The target is the energy transducer TonB from Algoriphagus.

Target sequence: MISIDINTTETTEIPEVIISDDPPIIDKAEEIMDFTEVQASFKGGMEAWYEYLRKNLKYPSQAKRMGIEGVVLIRFVVNKDGSVQDVEVVRPLGGGCDEVAKEVIENSPEWTPGKMGGRPVRSRMVIPIRFKLQ

Starting minibinder sequence: QEEEEREFELEFIALLRWFYWMMEADEEEEDGDEFARELMEEMDELFEELEEFMEENPGERGRRYRPEFERARREFEAARRR

In silico complex, binder last:
């Protein structure tokens, strides 16, 4: 019964009257994949990603004054629609950089979701956000 | 303890996959391009951070992935010389 609902969410109006109406609980669509055949990516590629960072990543005043440079590692989930959630700092840098890096990821617009078997899936990513003075 | 080591493993692998995407993007650029040069610098810095990340997570699983890290580094250095 439940497996039928998983396979037929797009065509539920056809099968039958029965109301096994919570089909997606075991649907792979809800699972967050740690490994995918195709990795999620920023639309427009790596160059578009660095252009986005150039426009939106602001160097915190505190970090500038203290001469803090380095990389913040951020973990997050890319949903099937390309939206981002669960943004978490894996490796902090300090000086306000961690918060700025998190915000830039949270506000980032256009990801291409990861894929398994040609289908979009929710997947986890870890990426570096670099702070360099000059 | 086992869950923490698994989280490290997943994070490291995810970060390596990001790194390989940077290398793929670099291969699509012409040599001498300003973006390609900046990307090479970004990858150099990332390897320093990856090494520190691995050493801060010294469990046996973290050390298990050092061969993969060193292979990725060798591939990067080869691409750099093209």

All structures and effects on binding described here are computed predictions, and none has been measured in an experiment.

The first trial makes the change E11T in helix 1 of the binder, where E11 forms a salt bridge with target R75 and lies against target V90 and V126. The change is expected to enhance affinity, and the design becomes the running best. The shorter threonine only grazes those residues, while binder E7 takes up a salt bridge with R75. The charge pairing thus survives, and a compact side chain may be easier than a carboxylate to accommodate beside the target's valines.

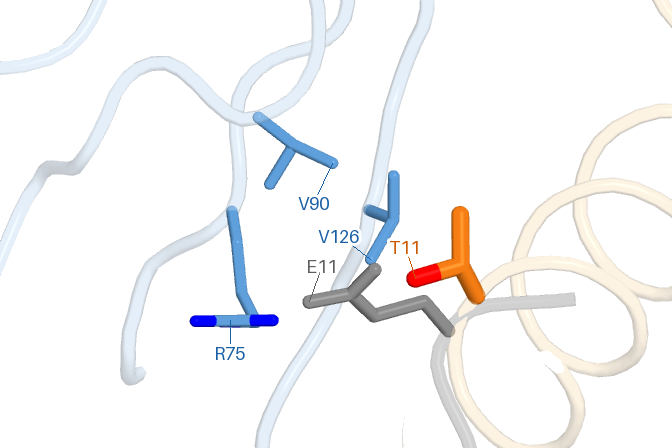
E11T beside target R75, V90 and V126, with the old side chain in gray, the new one in orange and target residues in blue. Each close-up shows one of several predicted models, with close polar atoms joined by dashes; the text counts only contacts that most of the models share.

With T11 in place, W21R replaces a helix 1 tryptophan that rests on target S41, F42, G45 and M46. Predicted affinity stays about the same, and the change is not kept. The arginine retains contact with M46 and donates a hydrogen bond to the backbone of target Q39, which perhaps offsets the loss of the broad ring surface.

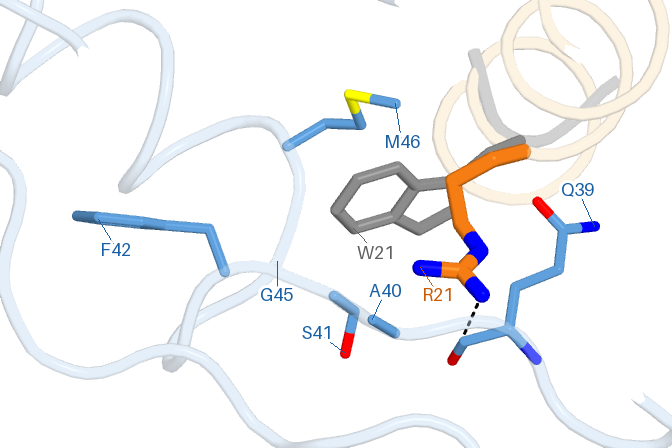
W21R with target Q39, S41, F42, G45 and M46.

A14S adds a hydroxyl to a small helix 1 residue that sits against target V126. Affinity is expected to be enhanced, so S14 joins T11 in the running best. The serine touches target M125 as well as V126 and forms a hydrogen bond to the V126 backbone. Nearby, binder L10 trades target F35 for R75, R124 and V126, while binder E52 loses its salt bridge with target R91. The likely benefit is that serine satisfies a backbone group of the target strand while adding little bulk, though the new contacts of L10 may contribute.

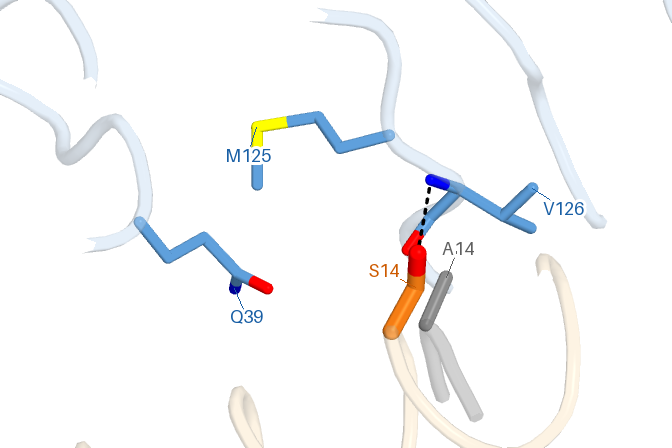
A14S with target Q39, M125 and V126.

In helix 2, F35Q puts a polar amide in place of the binder phenylalanine that lies on M46, E47 and Y50 of a target helix. This is expected to reduce affinity, and the phenylalanine stays. Glutamine finds no lasting partner on the target, and binder W18 also loses contact with M46. The ring seems to help hold together a hydrophobic cluster around that methionine.

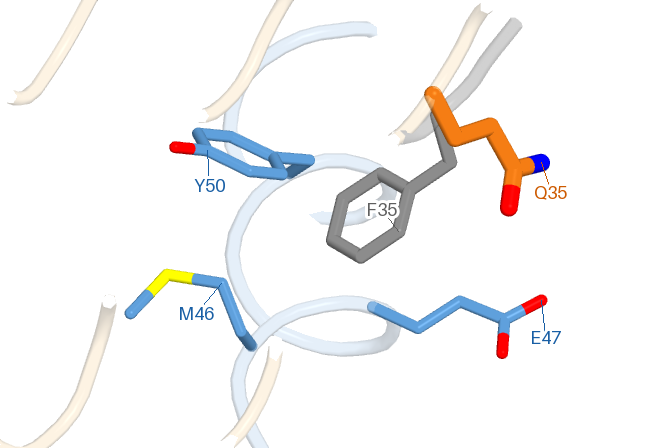
Binder F35Q with target M46, E47 and Y50.

The next trial, E9V, alters a helix 1 glutamate that touches the target's own F35, a loop residue. The prediction is for reduced affinity relative to the running best, so E9 is retained. Valine still meets target F35, but binder L10 no longer reaches target R75. That loss may matter, as may the lower helix propensity of valine or the removal of the charge.

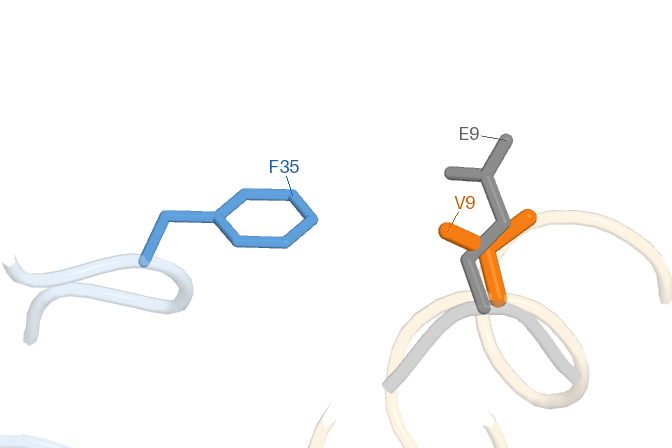
E9V beside target F35.

W21R is now tried on the design that carries S14, where the tryptophan still covers target S41, F42, G45 and M46. Again no appreciable change in affinity is expected, and W21 remains. The arginine bonds to the backbone of target Q39 and touches S41 and M46. Elsewhere, binder E45 meets target V71 and binder E52 pairs with target R91, while binder L10 leaves target V126. Both trials suggest that this site accepts either aromatic packing or a long side chain that offers a hydrogen bond.

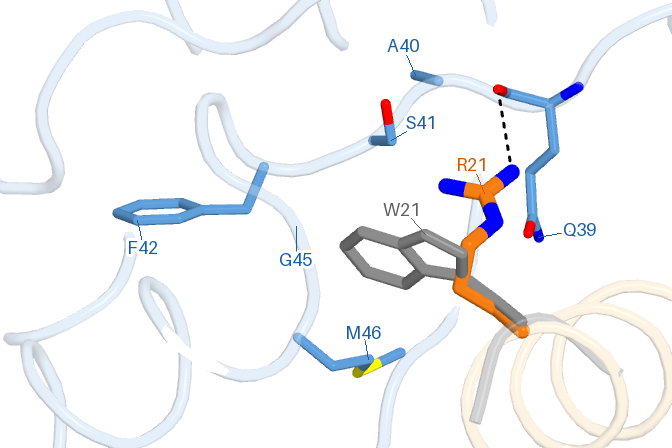
W21R in the design carrying S14, with target Q39, S41, F42, G45 and M46.

E28R reverses a charge at the end of helix 1, where the glutamate has no stable contact with the target. The change is predicted to leave affinity essentially unaltered and is set aside. Arginine makes no stable contact either, so the position probably lies too far from the target for its charge to count.

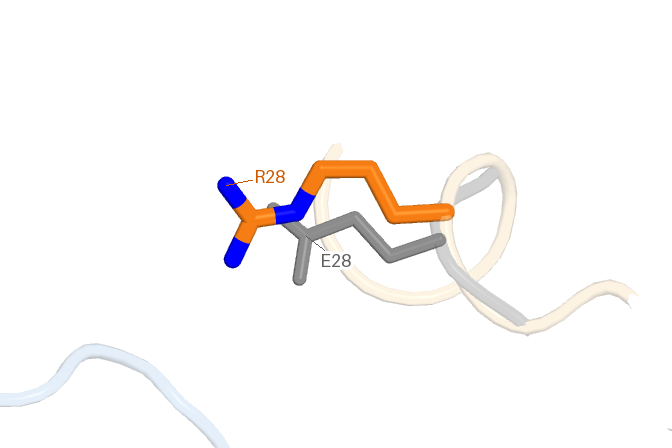
E28R, with the old binder laid onto the new pose and no target residue near enough to be drawn.

E29M changes the neighbouring residue, in the binder loop after helix 1. This glutamate has no persistent target contact in the running best, although in the starting design it lies near the like charge of target E47. The substitution is expected to enhance affinity, and M29 is carried forward with T11 and S14. Methionine only brushes E47, and binder L39 comes into contact with target M46. Relief of charge repulsion and closer packing around M46 are plausible reasons, since the new side chain itself adds so little contact.

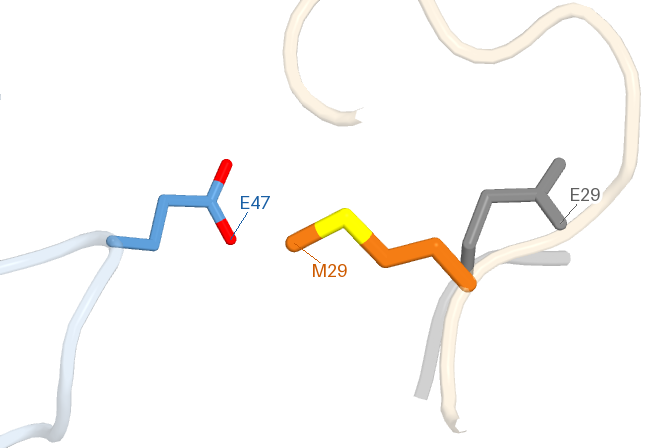
E29M beside target E47.

F35L exchanges the binder ring that contacts target M46, E47 and Y50 for a branched aliphatic side chain. Reduced affinity is expected, and the running best stands. Leucine holds on to E47 and Y50 but misses M46, while binder L39 gains contact with Y50. Hydrophobicity alone appears insufficient here: like glutamine, leucine fails to engage the target methionine.

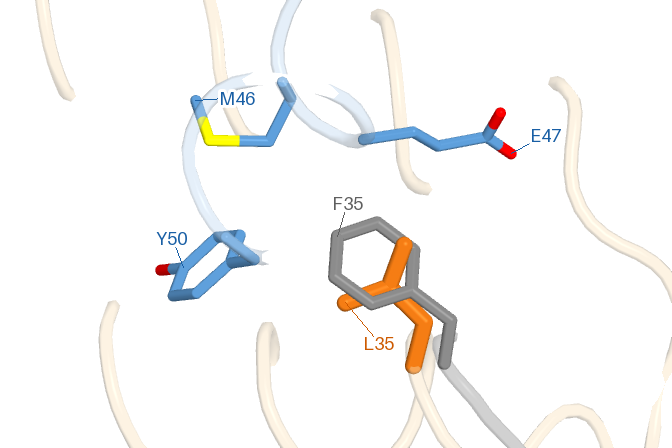
Binder F35L with target M46, E47 and Y50.

F35M offers a longer, more flexible side chain in place of the same phenylalanine, against the same target residues. It too is expected to reduce affinity and is not adopted. The contacts follow the leucine pattern, with target E47 and Y50 kept, M46 lost and binder L39 meeting Y50. Flexibility apparently cannot substitute for the broad face of the ring.

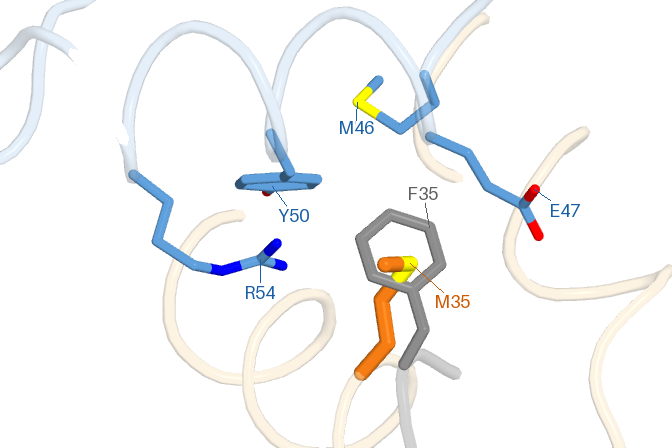
Binder F35M with target M46, E47, Y50 and R54.

Further along helix 2, E42V replaces a glutamate that lies against target Y50 and R130 and forms a salt bridge with the arginine. A large reduction in affinity is predicted, so E42 is kept. Valine gives up these interactions and touches target R91 instead, and binder E49 loses its contact with target V71. The site probably needs both the reach and the negative charge of glutamate, neither of which valine supplies.

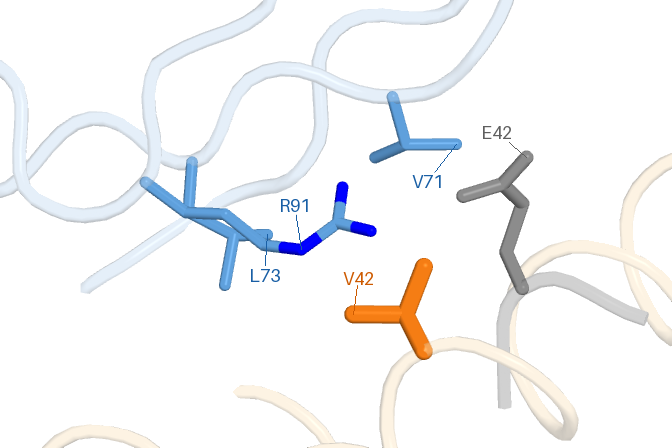
E42V, with the old binder laid onto the new pose, beside target V71, L73 and R91.

L15A trims a helix 1 leucine that nestles among target strand residues L73, V126, I127 and P128. This is expected to reduce affinity sharply, and the change is discarded. Alanine keeps only a glancing contact with V126, which binder L10 also leaves. Binder L39 gains target Y50 and binder E52 pairs with target R91, but these seem poor compensation for leaving a hydrophobic patch unfilled.

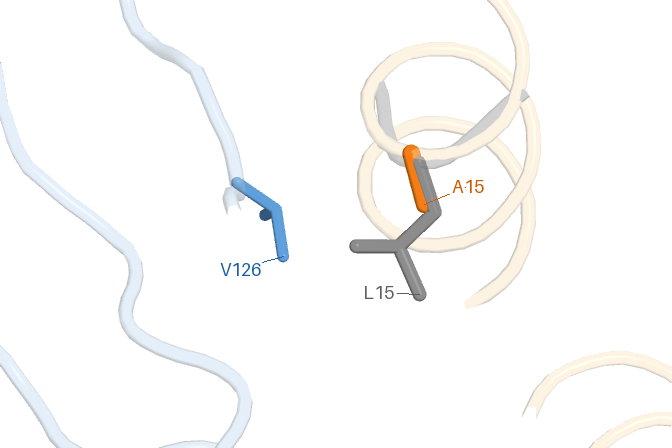
L15A, with the old binder laid onto the new pose, beside target V126.

F35I places a beta-branched side chain where the binder phenylalanine spans target M46, E47 and Y50. Affinity is expected to fall, and the running best is unchanged. Isoleucine touches E47 and Y50, but neither it nor binder W18 contacts M46. Every replacement tried at this position loses its own contact with M46, which points to that contact as the likely advantage of phenylalanine.

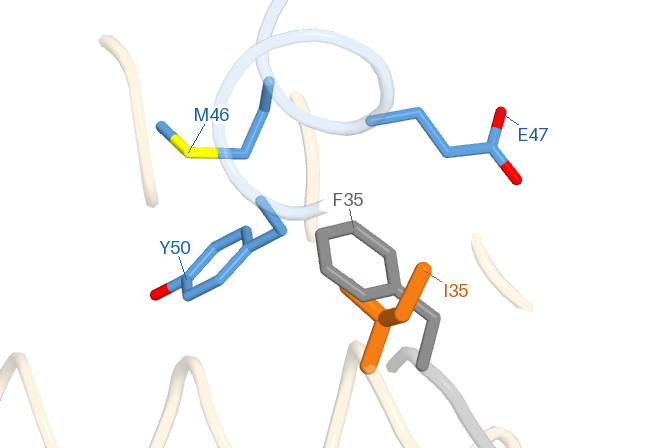
Binder F35I with target M46, E47 and Y50.

L46A shortens a leucine in helix 2 of the binder that touches target P128. The expected affinity is much as before, and the running best keeps its leucine. Alanine has no sustained target contact, binder L15 loses target I127, and binder L39 loses target M46. These contacts appear dispensable, in contrast to the wider packing that L15A removes. The result also cautions against crediting the effect of E29M to the L39 contact alone.

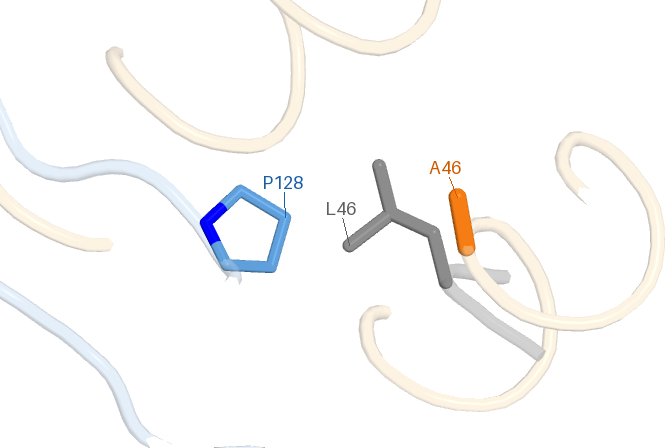
Binder L46A beside target P128.

L15E introduces a charge at the binder leucine that sits among target L73, V126, I127 and P128. The change is expected to reduce affinity greatly and is not retained. Glutamate contacts only L73, while binder S14 loses its packing against target M125 and binder L39 parts from target M46. Burying a carboxylate among nonpolar groups is probably costly, and together with L15A this suggests a need for hydrophobic bulk.

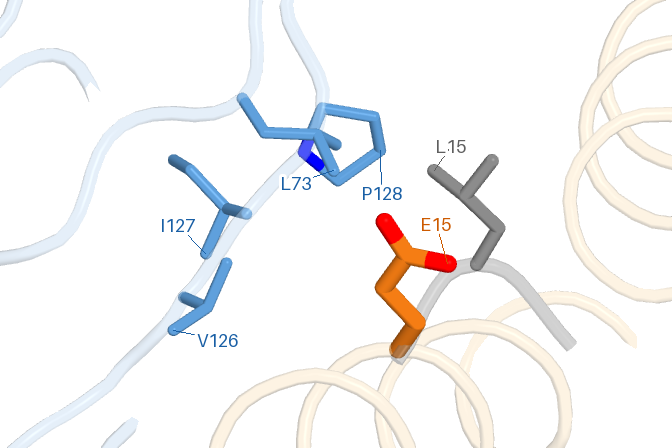
L15E with target L73, V126, I127 and P128.

L39M alters the helix 2 leucine that leans on target M46. Predicted affinity is reduced, so leucine stays. Methionine keeps M46 and also reaches target Y50, and the contacts therefore do not explain the outcome. The cost of ordering a more flexible side chain is one possibility.

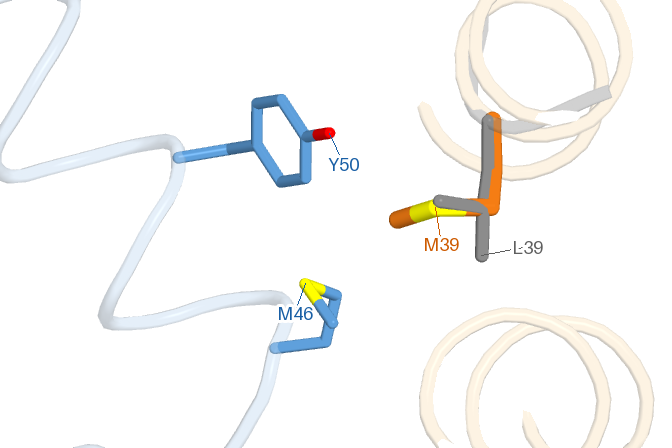
L39M with target M46 and Y50.

E9Y puts an aromatic ring in place of the helix 1 glutamate that contacts target F35. Here affinity is expected to be much reduced, and E9 is again retained. Tyrosine touches the same phenylalanine, leaving the size of the effect unexplained by contacts. Valine and tyrosine both remove a negative charge, so that charge may matter even without a visible salt bridge to the target.

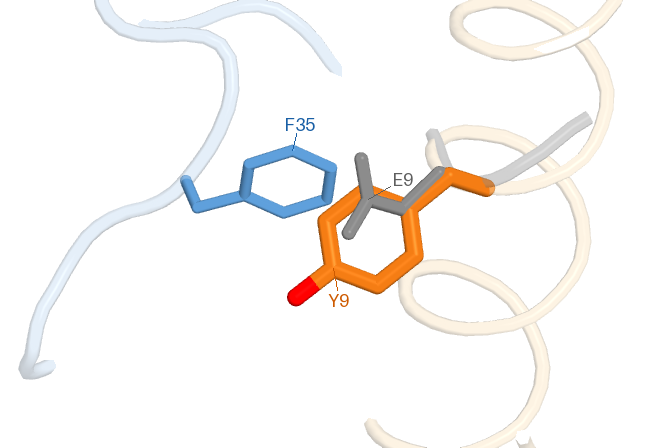
E9Y beside target F35.

R6T replaces an arginine early in helix 1 that only skims target D34. The change is expected to reduce affinity and is not carried forward. Threonine skims D34 as well, so direct contacts give no clear reason. Arginine may offer a longer-range attraction to the aspartate, and it generally suits a helix better than threonine does.

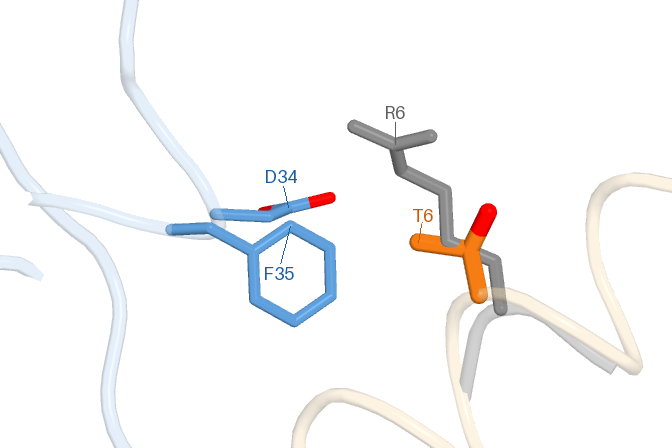
R6T with target D34 and F35.

The best design overall is E11T/A14S/E29M. It is expected to have much greater affinity than the starting design, and its interface is predicted with confidence.

Final minibinder sequence: QEEEEREFELTFISLLRWFYWMMEADEEMEDGDEFARELMEEMDELFEELEEFMEENPGERGRRYRPEFERARREFEAARRR

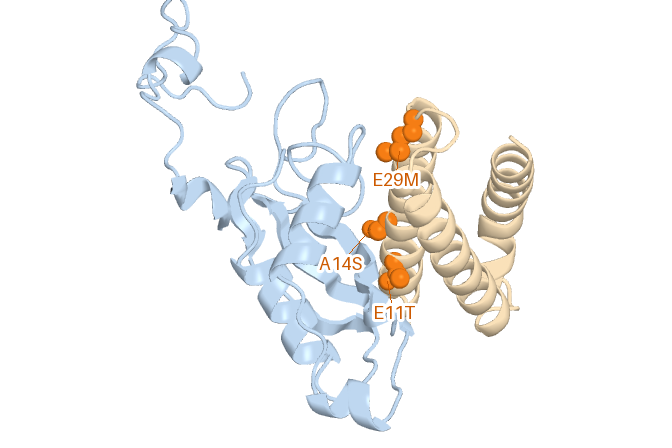
The whole final complex, with the target in pale blue, the binder in pale orange and the side chains changed by E11T/A14S/E29M as orange spheres.

The predictions favor a binder whose first helix fits closely against the target strand around V126. This calls for a compact residue such as threonine at position 11, a serine at 14 to bond with the strand backbone, and a leucine at 15 to fill the hydrophobic patch formed by target L73, V126, I127 and P128. Binder W18 lies between that strand and target M46, W49 and W111, and binder R17 bonds to the backbone of target T36 and E37, although no trial tests either residue. On the second helix, the predictions favor phenylalanine at 35 to span target M46, E47 and Y50, leucine over methionine at 39, and glutamate at 42 to pair with target R130. Binder E45 and E49, also untested, add salt bridges with target R130 and R91, respectively. In the binder loop near target E47, methionine is preferred to glutamate at position 29.

The changes most to be avoided, according to the predictions, are alanine or glutamate in place of binder L15, valine in place of E42 and tyrosine in place of E9. Binder F35 is best kept as it is, as are R6 and E9 despite their modest contacts. Arginine at 21 or 28 and alanine at 46 are tolerated, but bring no expected gain in affinity.